# A helical minibinder against a bAvd-like domain

The starting design is a 63-residue minibinder that lays two of its three helices across a helical face of a bAvd-like domain-containing protein from unclassified Elusimicrobiota.

Target: MLKDLVLFQKCYDLLKWLHGLLAKYPKSERFVLAQKTENAALELIEAVIVANAALEKTPALGRANLALEKLRVWVRLGFELRYASLRQYEHAARRLDELGRLLGGWQRRFAKSAAGKDSRSADGGTR

Starting design: QEDPEIIFKLFKKIARRLKYNYGSRDILKDFLRMMKPFFKAHGLEDLLDEFEDFFEEEFFEDD

Predicted starting complex, target first:
Amino acid sequence: MLKDLVLFQKCYDLLKWLHGLLAKYPKSERFVLAQKTENAALELIEAVIVANAALEKTPALGRANLALEKLRVWVRLGFELRYASLRQYEHAARRLDELGRLLGGWQRRFAKSAAGKDSRSADGGTR
Amino acid sequence: QEDPEIIFKLFKKIARRLKYNYGSRDILKDFLRMMKPFFKAHGLEDLLDEFEDFFEEEFFEDD
């Protein structure tokens, strides 16, 4: 199992869900909004894979966060254009927020390890 | 939700993009290693050999 299998799984689940959603967009959007949205989801997964493999993870984690921002924009536009329902948009938004929290936690954990610190504070907390 | 055809299609897209964007055999090998437990966890072990063959032929065959 991969160390970051949970994050990869959630990114993949979102991609699979989006694949189904985007297939229902108008055919005129197949190579425009639908393709841009799918590409952003693929960029996210690629960045997670690269971050897992790389010794220096900051560049790939940055790319993953950028991909999340792209997804927020494209998914919102799909909702604004009436291609996705409010429920579908809210579902996607919750998934993206969760992924953002997971990526943020990973980035903070890596930064602490790279700095050679055991813990940021006496909290000893979950991150 | 566990449609084997869709899963296989999406994983092939990921593999092709990793090769195109990074061109690293190490990243592709690490991705393949990462996929094995994923396929097992989803009950798709029957597809694992097929995907490994696709991977080896498409991305790792050098003469």

Binder helix 1 runs from target Y12 and K16 to E46 and V50, with salt bridges from binder K13 to target E38 and from binder R17 to target E46. Helix 2 covers target F8, Y12, I49 and A53, while helix 3 stays off the interface. All structures and outcomes here come from calculation, not from experiment.

## The two contact helices

The first variant, L10F with R17K, is a poorer predicted binder than the start. Binder L10 originally sits against target Y12, L15 and K16, and R17 lies over target L42 while pairing with E46. The variant cannot be placed reliably on the target, so its contacts offer no explanation.

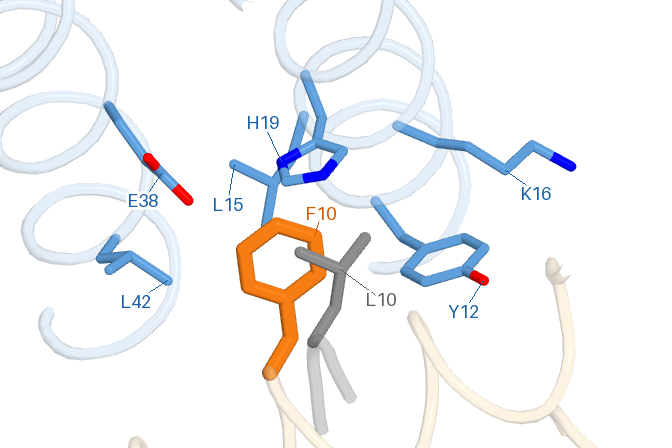
L10F near target Y12, L15 and K16, with the old side chain gray, the new one orange and target residues blue. Throughout, dashed lines are the polar contacts of just the one model drawn; only those that persist from model to model count as bonds in the text.

F38Y with L44K gives a predicted gain and becomes the parent. On helix 2, the phenylalanine rests on target Y12. Tyrosine keeps that contact, extends to target Q9 and D13, and hydrogen-bonds to D13 and K16. Its hydroxyl is the likely benefit, since position 44 on helix 3 has no lasting target contact with either side chain.

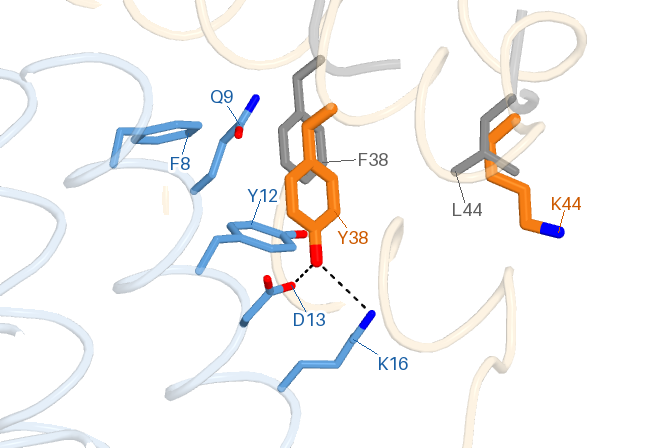
F38Y and L44K, with target F8, Q9, Y12, D13 and K16.

Predicted binding is improved by L10Y, A15L, D30S and M34L, and all four are carried forward. Y10 keeps the leucine's contact with target L15 and trades K16 for hydrogen bonds to H19 and E38. S30, beside target A53 like the aspartate before it, bonds to target N52 and the I49 backbone. L34 adds target L5 to the methionine's contacts, while binder position 15 remains off the interface. Binder N21 loses its bond to target E46, and no single mutation can claim the net gain.

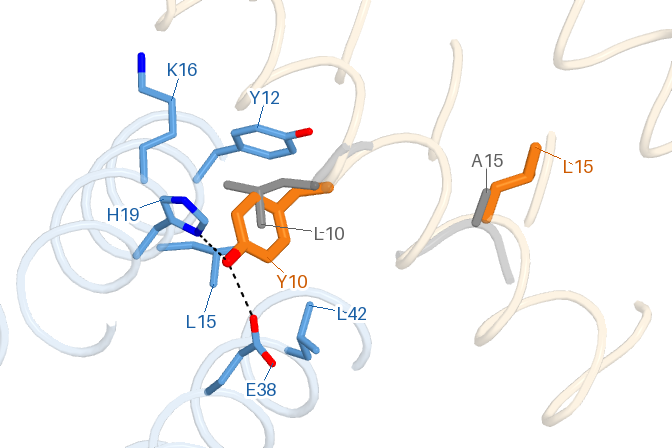
L10Y and A15L, with target L15, K16, H19 and E38.

With R17Y and M35Q, the modelled interaction gets much weaker. No dependable pose emerges, but tyrosine cannot replace the arginine's salt bridge to target E46, and glutamine puts a polar amide where methionine lay against target F8 and Y12. Either could be costly.

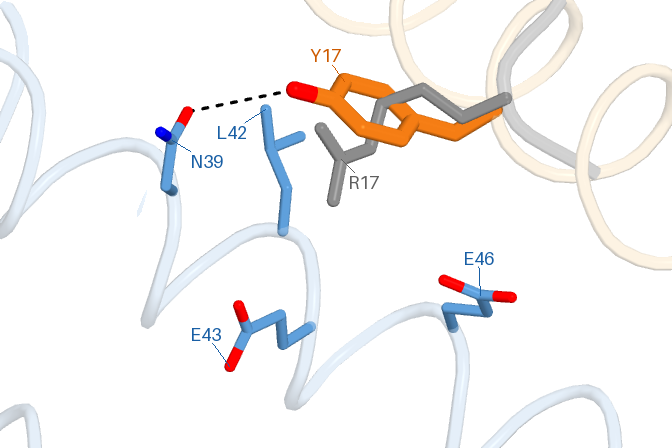
R17Y beside target N39, L42, E43 and E46.

P37G with F59L is predicted to be beneficial, making this the new parent. The proline leans on target L5, whereas glycine only grazes Q9, and position 59 makes no stable target contact before or after. Binder H42 gains a hydrogen bond to target D13, perhaps because removing proline lets helix 2 settle differently.

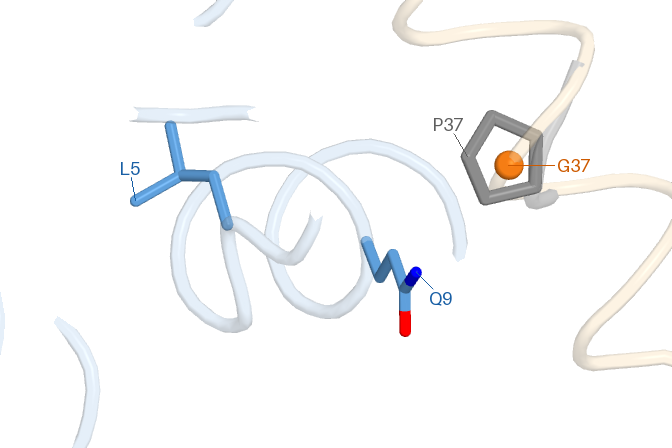
P37G near target L5 and Q9.

## Around target Y12 and K16

Q1N with Y38L brings a predicted loss. The binder's first residue only brushes the target in either form. L38 still fits against target Q9 and Y12 and reaches F8, but it cannot hydrogen-bond to D13 or K16, which probably accounts for the result.

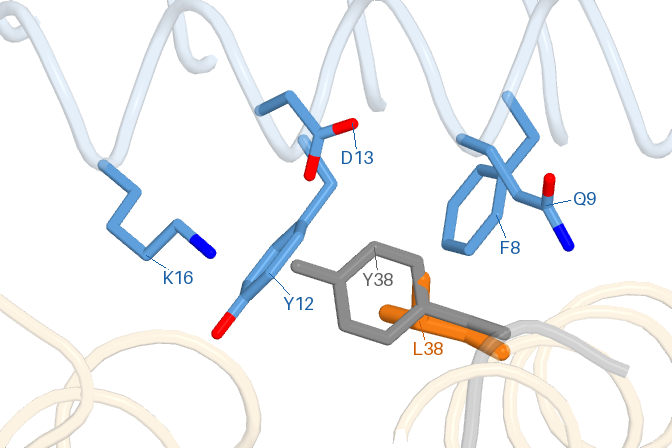
Y38L with target F8, Q9, Y12, D13 and K16.

Combining Y10L and Y38L also reduces predicted binding. Both leucines find nonpolar contacts, L10 returning to target Y12, L15 and K16. The tyrosines' hydrogen bonds disappear, however, as do those from the backbone of binder I7 and F11 to target Y12. Hydrophobic contact alone seems an inadequate substitute.

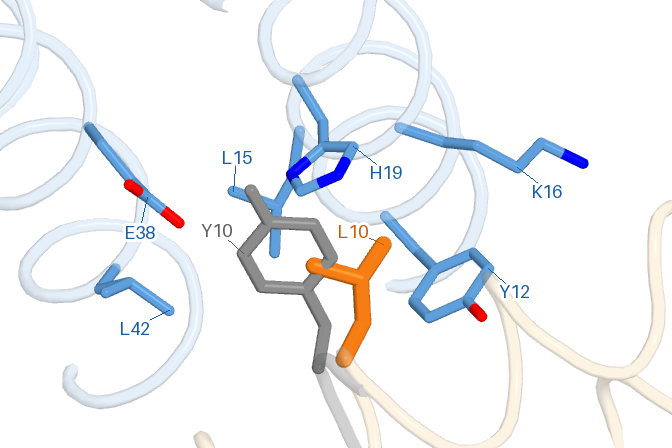
Y10L with target Y12, L15, K16, H19 and E38.

I6H with Y38L is a far poorer predicted binder. Position 38 again gives up its polar partners, and H6 merely skims target Y12 where isoleucine lay along K16 and H19. The larger loss suggests that this helix 1 contact matters too.

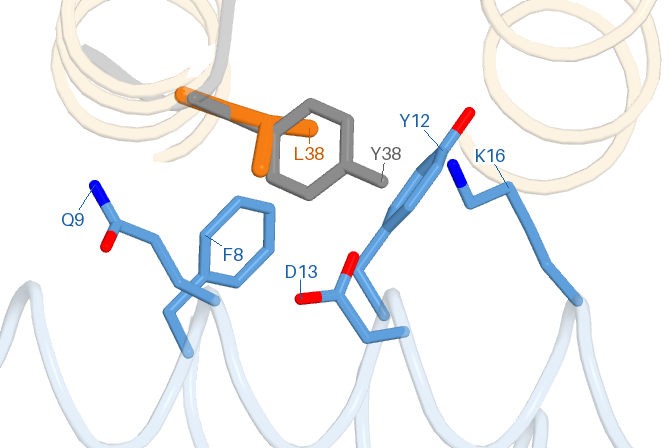
Y38L beside target Q9, Y12, D13 and K16.

Y10G with F11L is predicted to be deleterious. Glycine leaves nothing to reach target L15, H19 or E38. L11 touches target Y12, but the backbone bonds from binder positions 7 and 11 to that residue are gone. Glycine may also loosen helix 1.

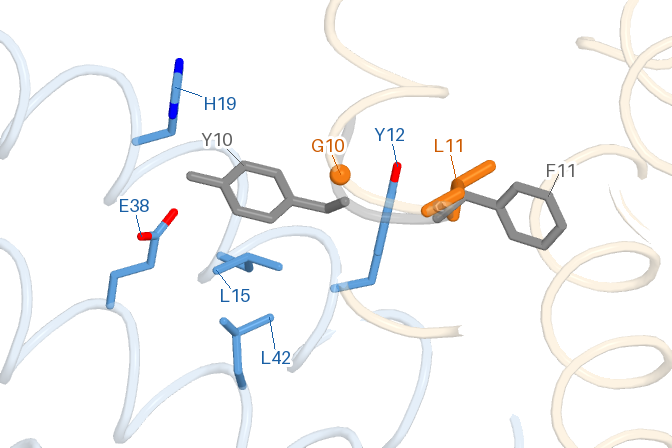
Y10G and F11L, with target Y12, L15, H19 and E38.

A large predicted loss follows I7S, S30K, M35R and Y38L. S7 bonds to target K16 but gives up the isoleucine's nonpolar contacts, while K30 retains the bond to target N52. R35 hardly reaches target F8, plausibly because a charge suits the methionine's aromatic surroundings poorly. Target D13 loses its bonds to both binder Y38 and H42.

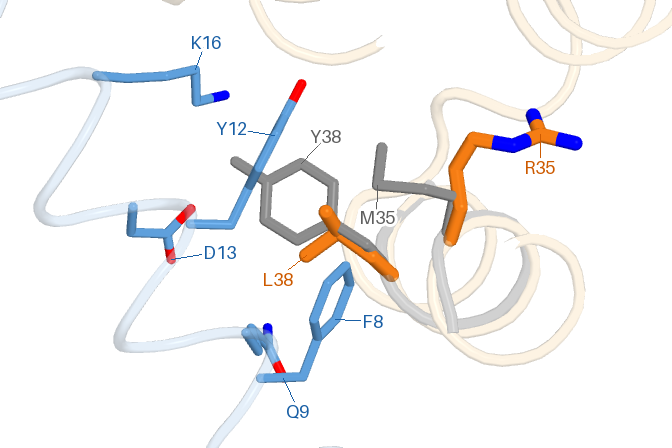
Y38L and M35R, with target F8, Y12, D13 and K16.

The modelled interaction gets weaker with K29E and Y38L. Position 29 has no persistent target contact with either charge, so this comes close to testing Y38L alone. It again points to the missing bonds to target D13 and K16.

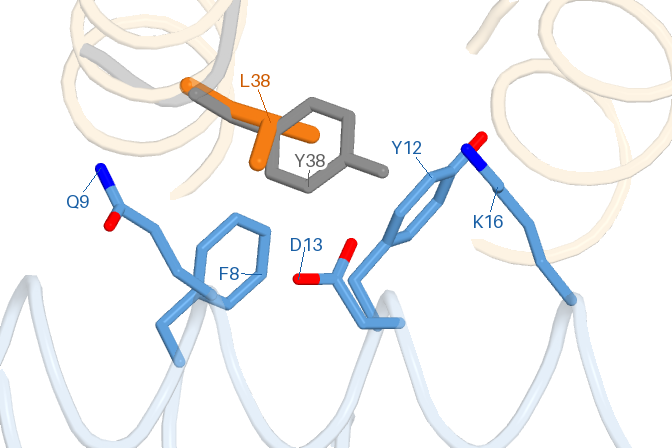
Y38L among target F8, Q9, Y12, D13 and K16.

Predicted binding is reduced by Q1I, I7V, Y10L and F11Q. I1 loses an already marginal contact, and the shorter V7 keeps its backbone bond to target Y12 but no longer nestles against Y12 and K16. L10 touches target H19 without bonding to it or E38, and Q11 swaps a backbone bond to target Y12 for simple contact. Binder N21 regains its bond to target E46, apparently too little to compensate.

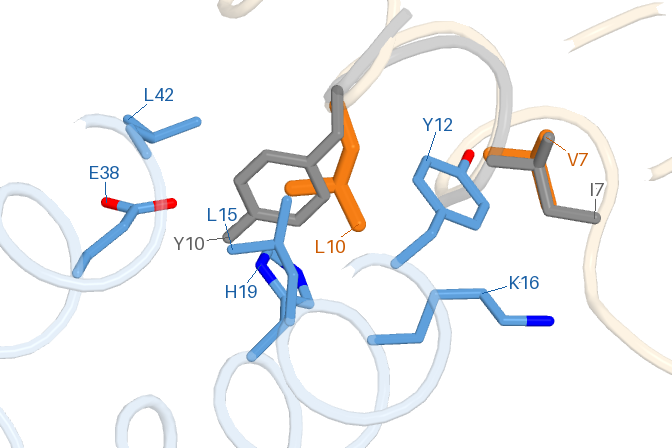
Y10L and I7V, with target Y12, L15, K16 and H19.

## The patch at target I49 and the binder's own framework

L18Y with D26W is predicted to be strongly deleterious. Binder L18 sits against target E46 and I49, but tyrosine keeps only E46, and binder Y22 comes away from target V50. The ring may be too bulky here. W26 covers target A53 and A54, which the aspartate scarcely approached, yet this does not rescue the variant.

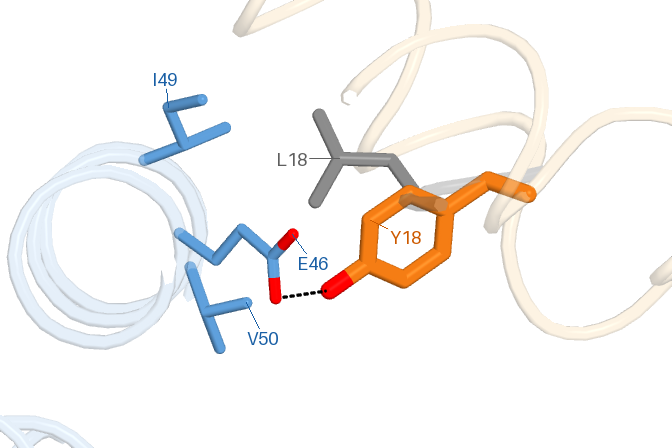
L18Y beside target E46, I49 and V50.

F8V with E58V is a better predicted binder and takes over as parent. Neither position, on helices 1 and 3 respectively, engages the target before or after. The hydrogen bond from binder S30 to the target I49 backbone returns, but it also appears in several poorer variants, so the contacts do not really explain the gain.

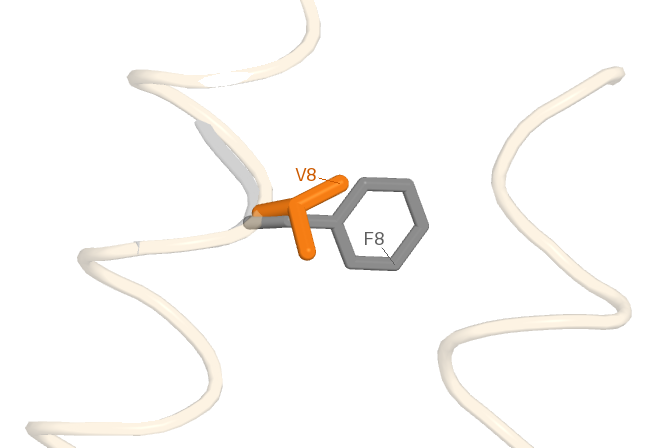
F8V on the binder, with no target residue near enough to be drawn.

## Along target H19, E38 and E46

F11I, K13W, I27M and R33E together cause a large predicted loss. W13 lies against target E38 and L42 but forfeits the lysine's salt bridge, and I11 loses the backbone bond to target Y12. Both are plausible causes. On helix 2, M27 keeps target V50 and adds A53, while position 33 remains at the fringe of target N52.

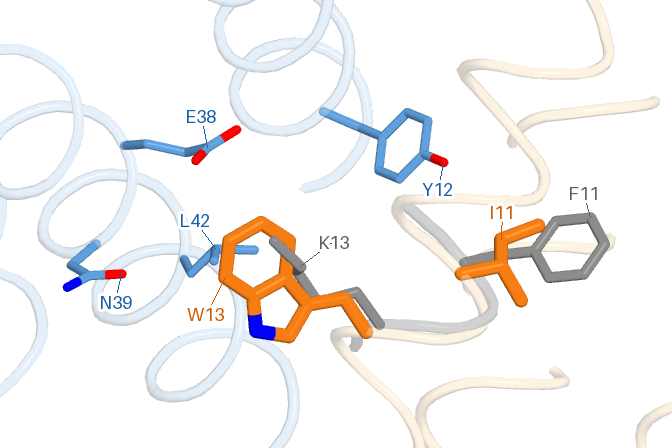
K13W and F11I, with target Y12, E38, N39 and L42.

N21K with F60R leaves predicted binding essentially unchanged, and the parent is kept. K21 forms a salt bridge to target E46 where asparagine had no regular contact, and position 60 stays clear of the target. Binder R17 already pairs with E46, so another positive charge may add little.

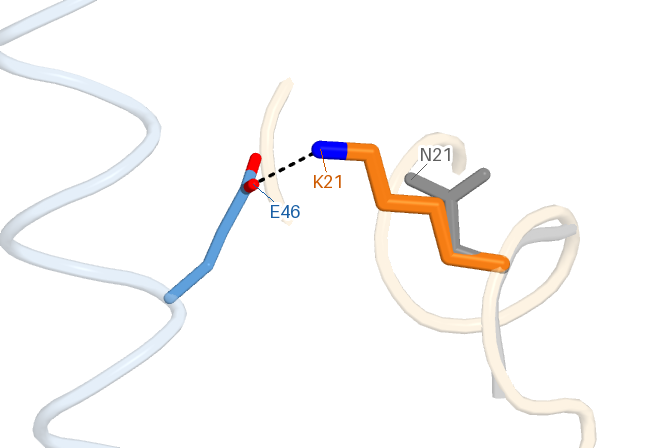
N21K beside target E46.

K9Y, Y10E, F11W and R17M make the modelled interaction much weaker. Y9 keeps the contact with target H19, and W11 both touches target Y12 and retains its backbone bond. E10 still bonds to target H19 but puts a negative charge beside E38, while M17 preserves the arginine's nonpolar contacts without its salt bridge to target E46. Poorer charge matching probably outweighs the new bonds from binder N21 and Y22 to E46.

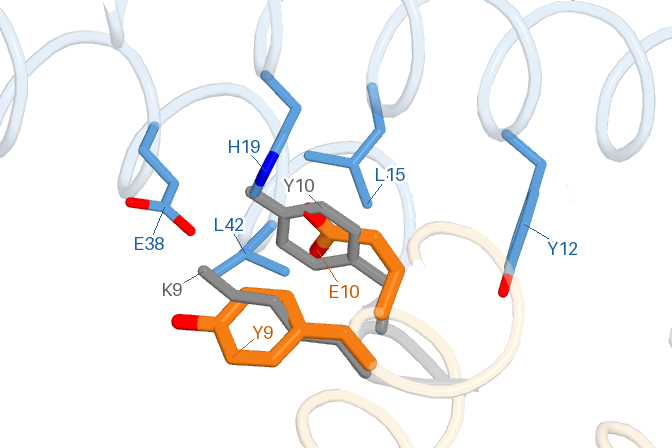
Y10E and K9Y, with target L15, H19 and E38.

## What the target favors

The best design is the F8V, E58V variant, which also carries F38Y, L44K, L10Y, A15L, D30S, M34L, P37G and F59L. It is a far better predicted binder than the start, with a confidently modelled interface.

Final design: QEDPEIIVKYFKKILRRLKYNYGSRDILKSFLRLMKGYFKAHGKEDLLDEFEDFFEEVLFEDD

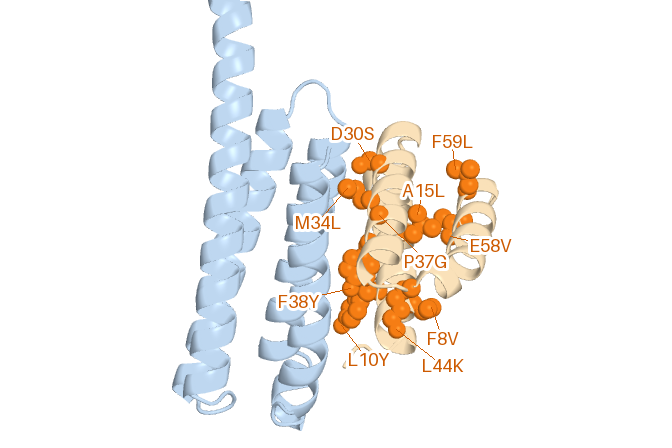
The final complex, with the target pale blue, the binder pale orange and side chains that differ from the start as orange spheres.

The predictions favor tyrosines at binder positions 10 and 38, where a ring supplies nonpolar contact and a hydroxyl reaches polar partners: target H19 and E38 for Y10, and D13 and K16 for Y38. They also favor keeping binder K13 and R17 opposite target E38 and E46. Binder I6, I7 and F11 hold helix 1 near target Y12 and K16, while nonpolar I14, L18, I27, F31, L34 and M35 cover the strip formed by target F8, Y12, I45, I49 and V50. At the edges, binder S30 and H42 provide hydrogen bonds to target N52 and D13.

The changes to avoid are leucine at binder position 38, loss of the tyrosine at 10 (particularly to an acid), loss of positive charge at 13 or 17, a bulky ring at 18, and polar side chains at 6, 7 or 35. Because every mutation was tested alongside others, these preferences are inferences, firmest at positions 10 and 38.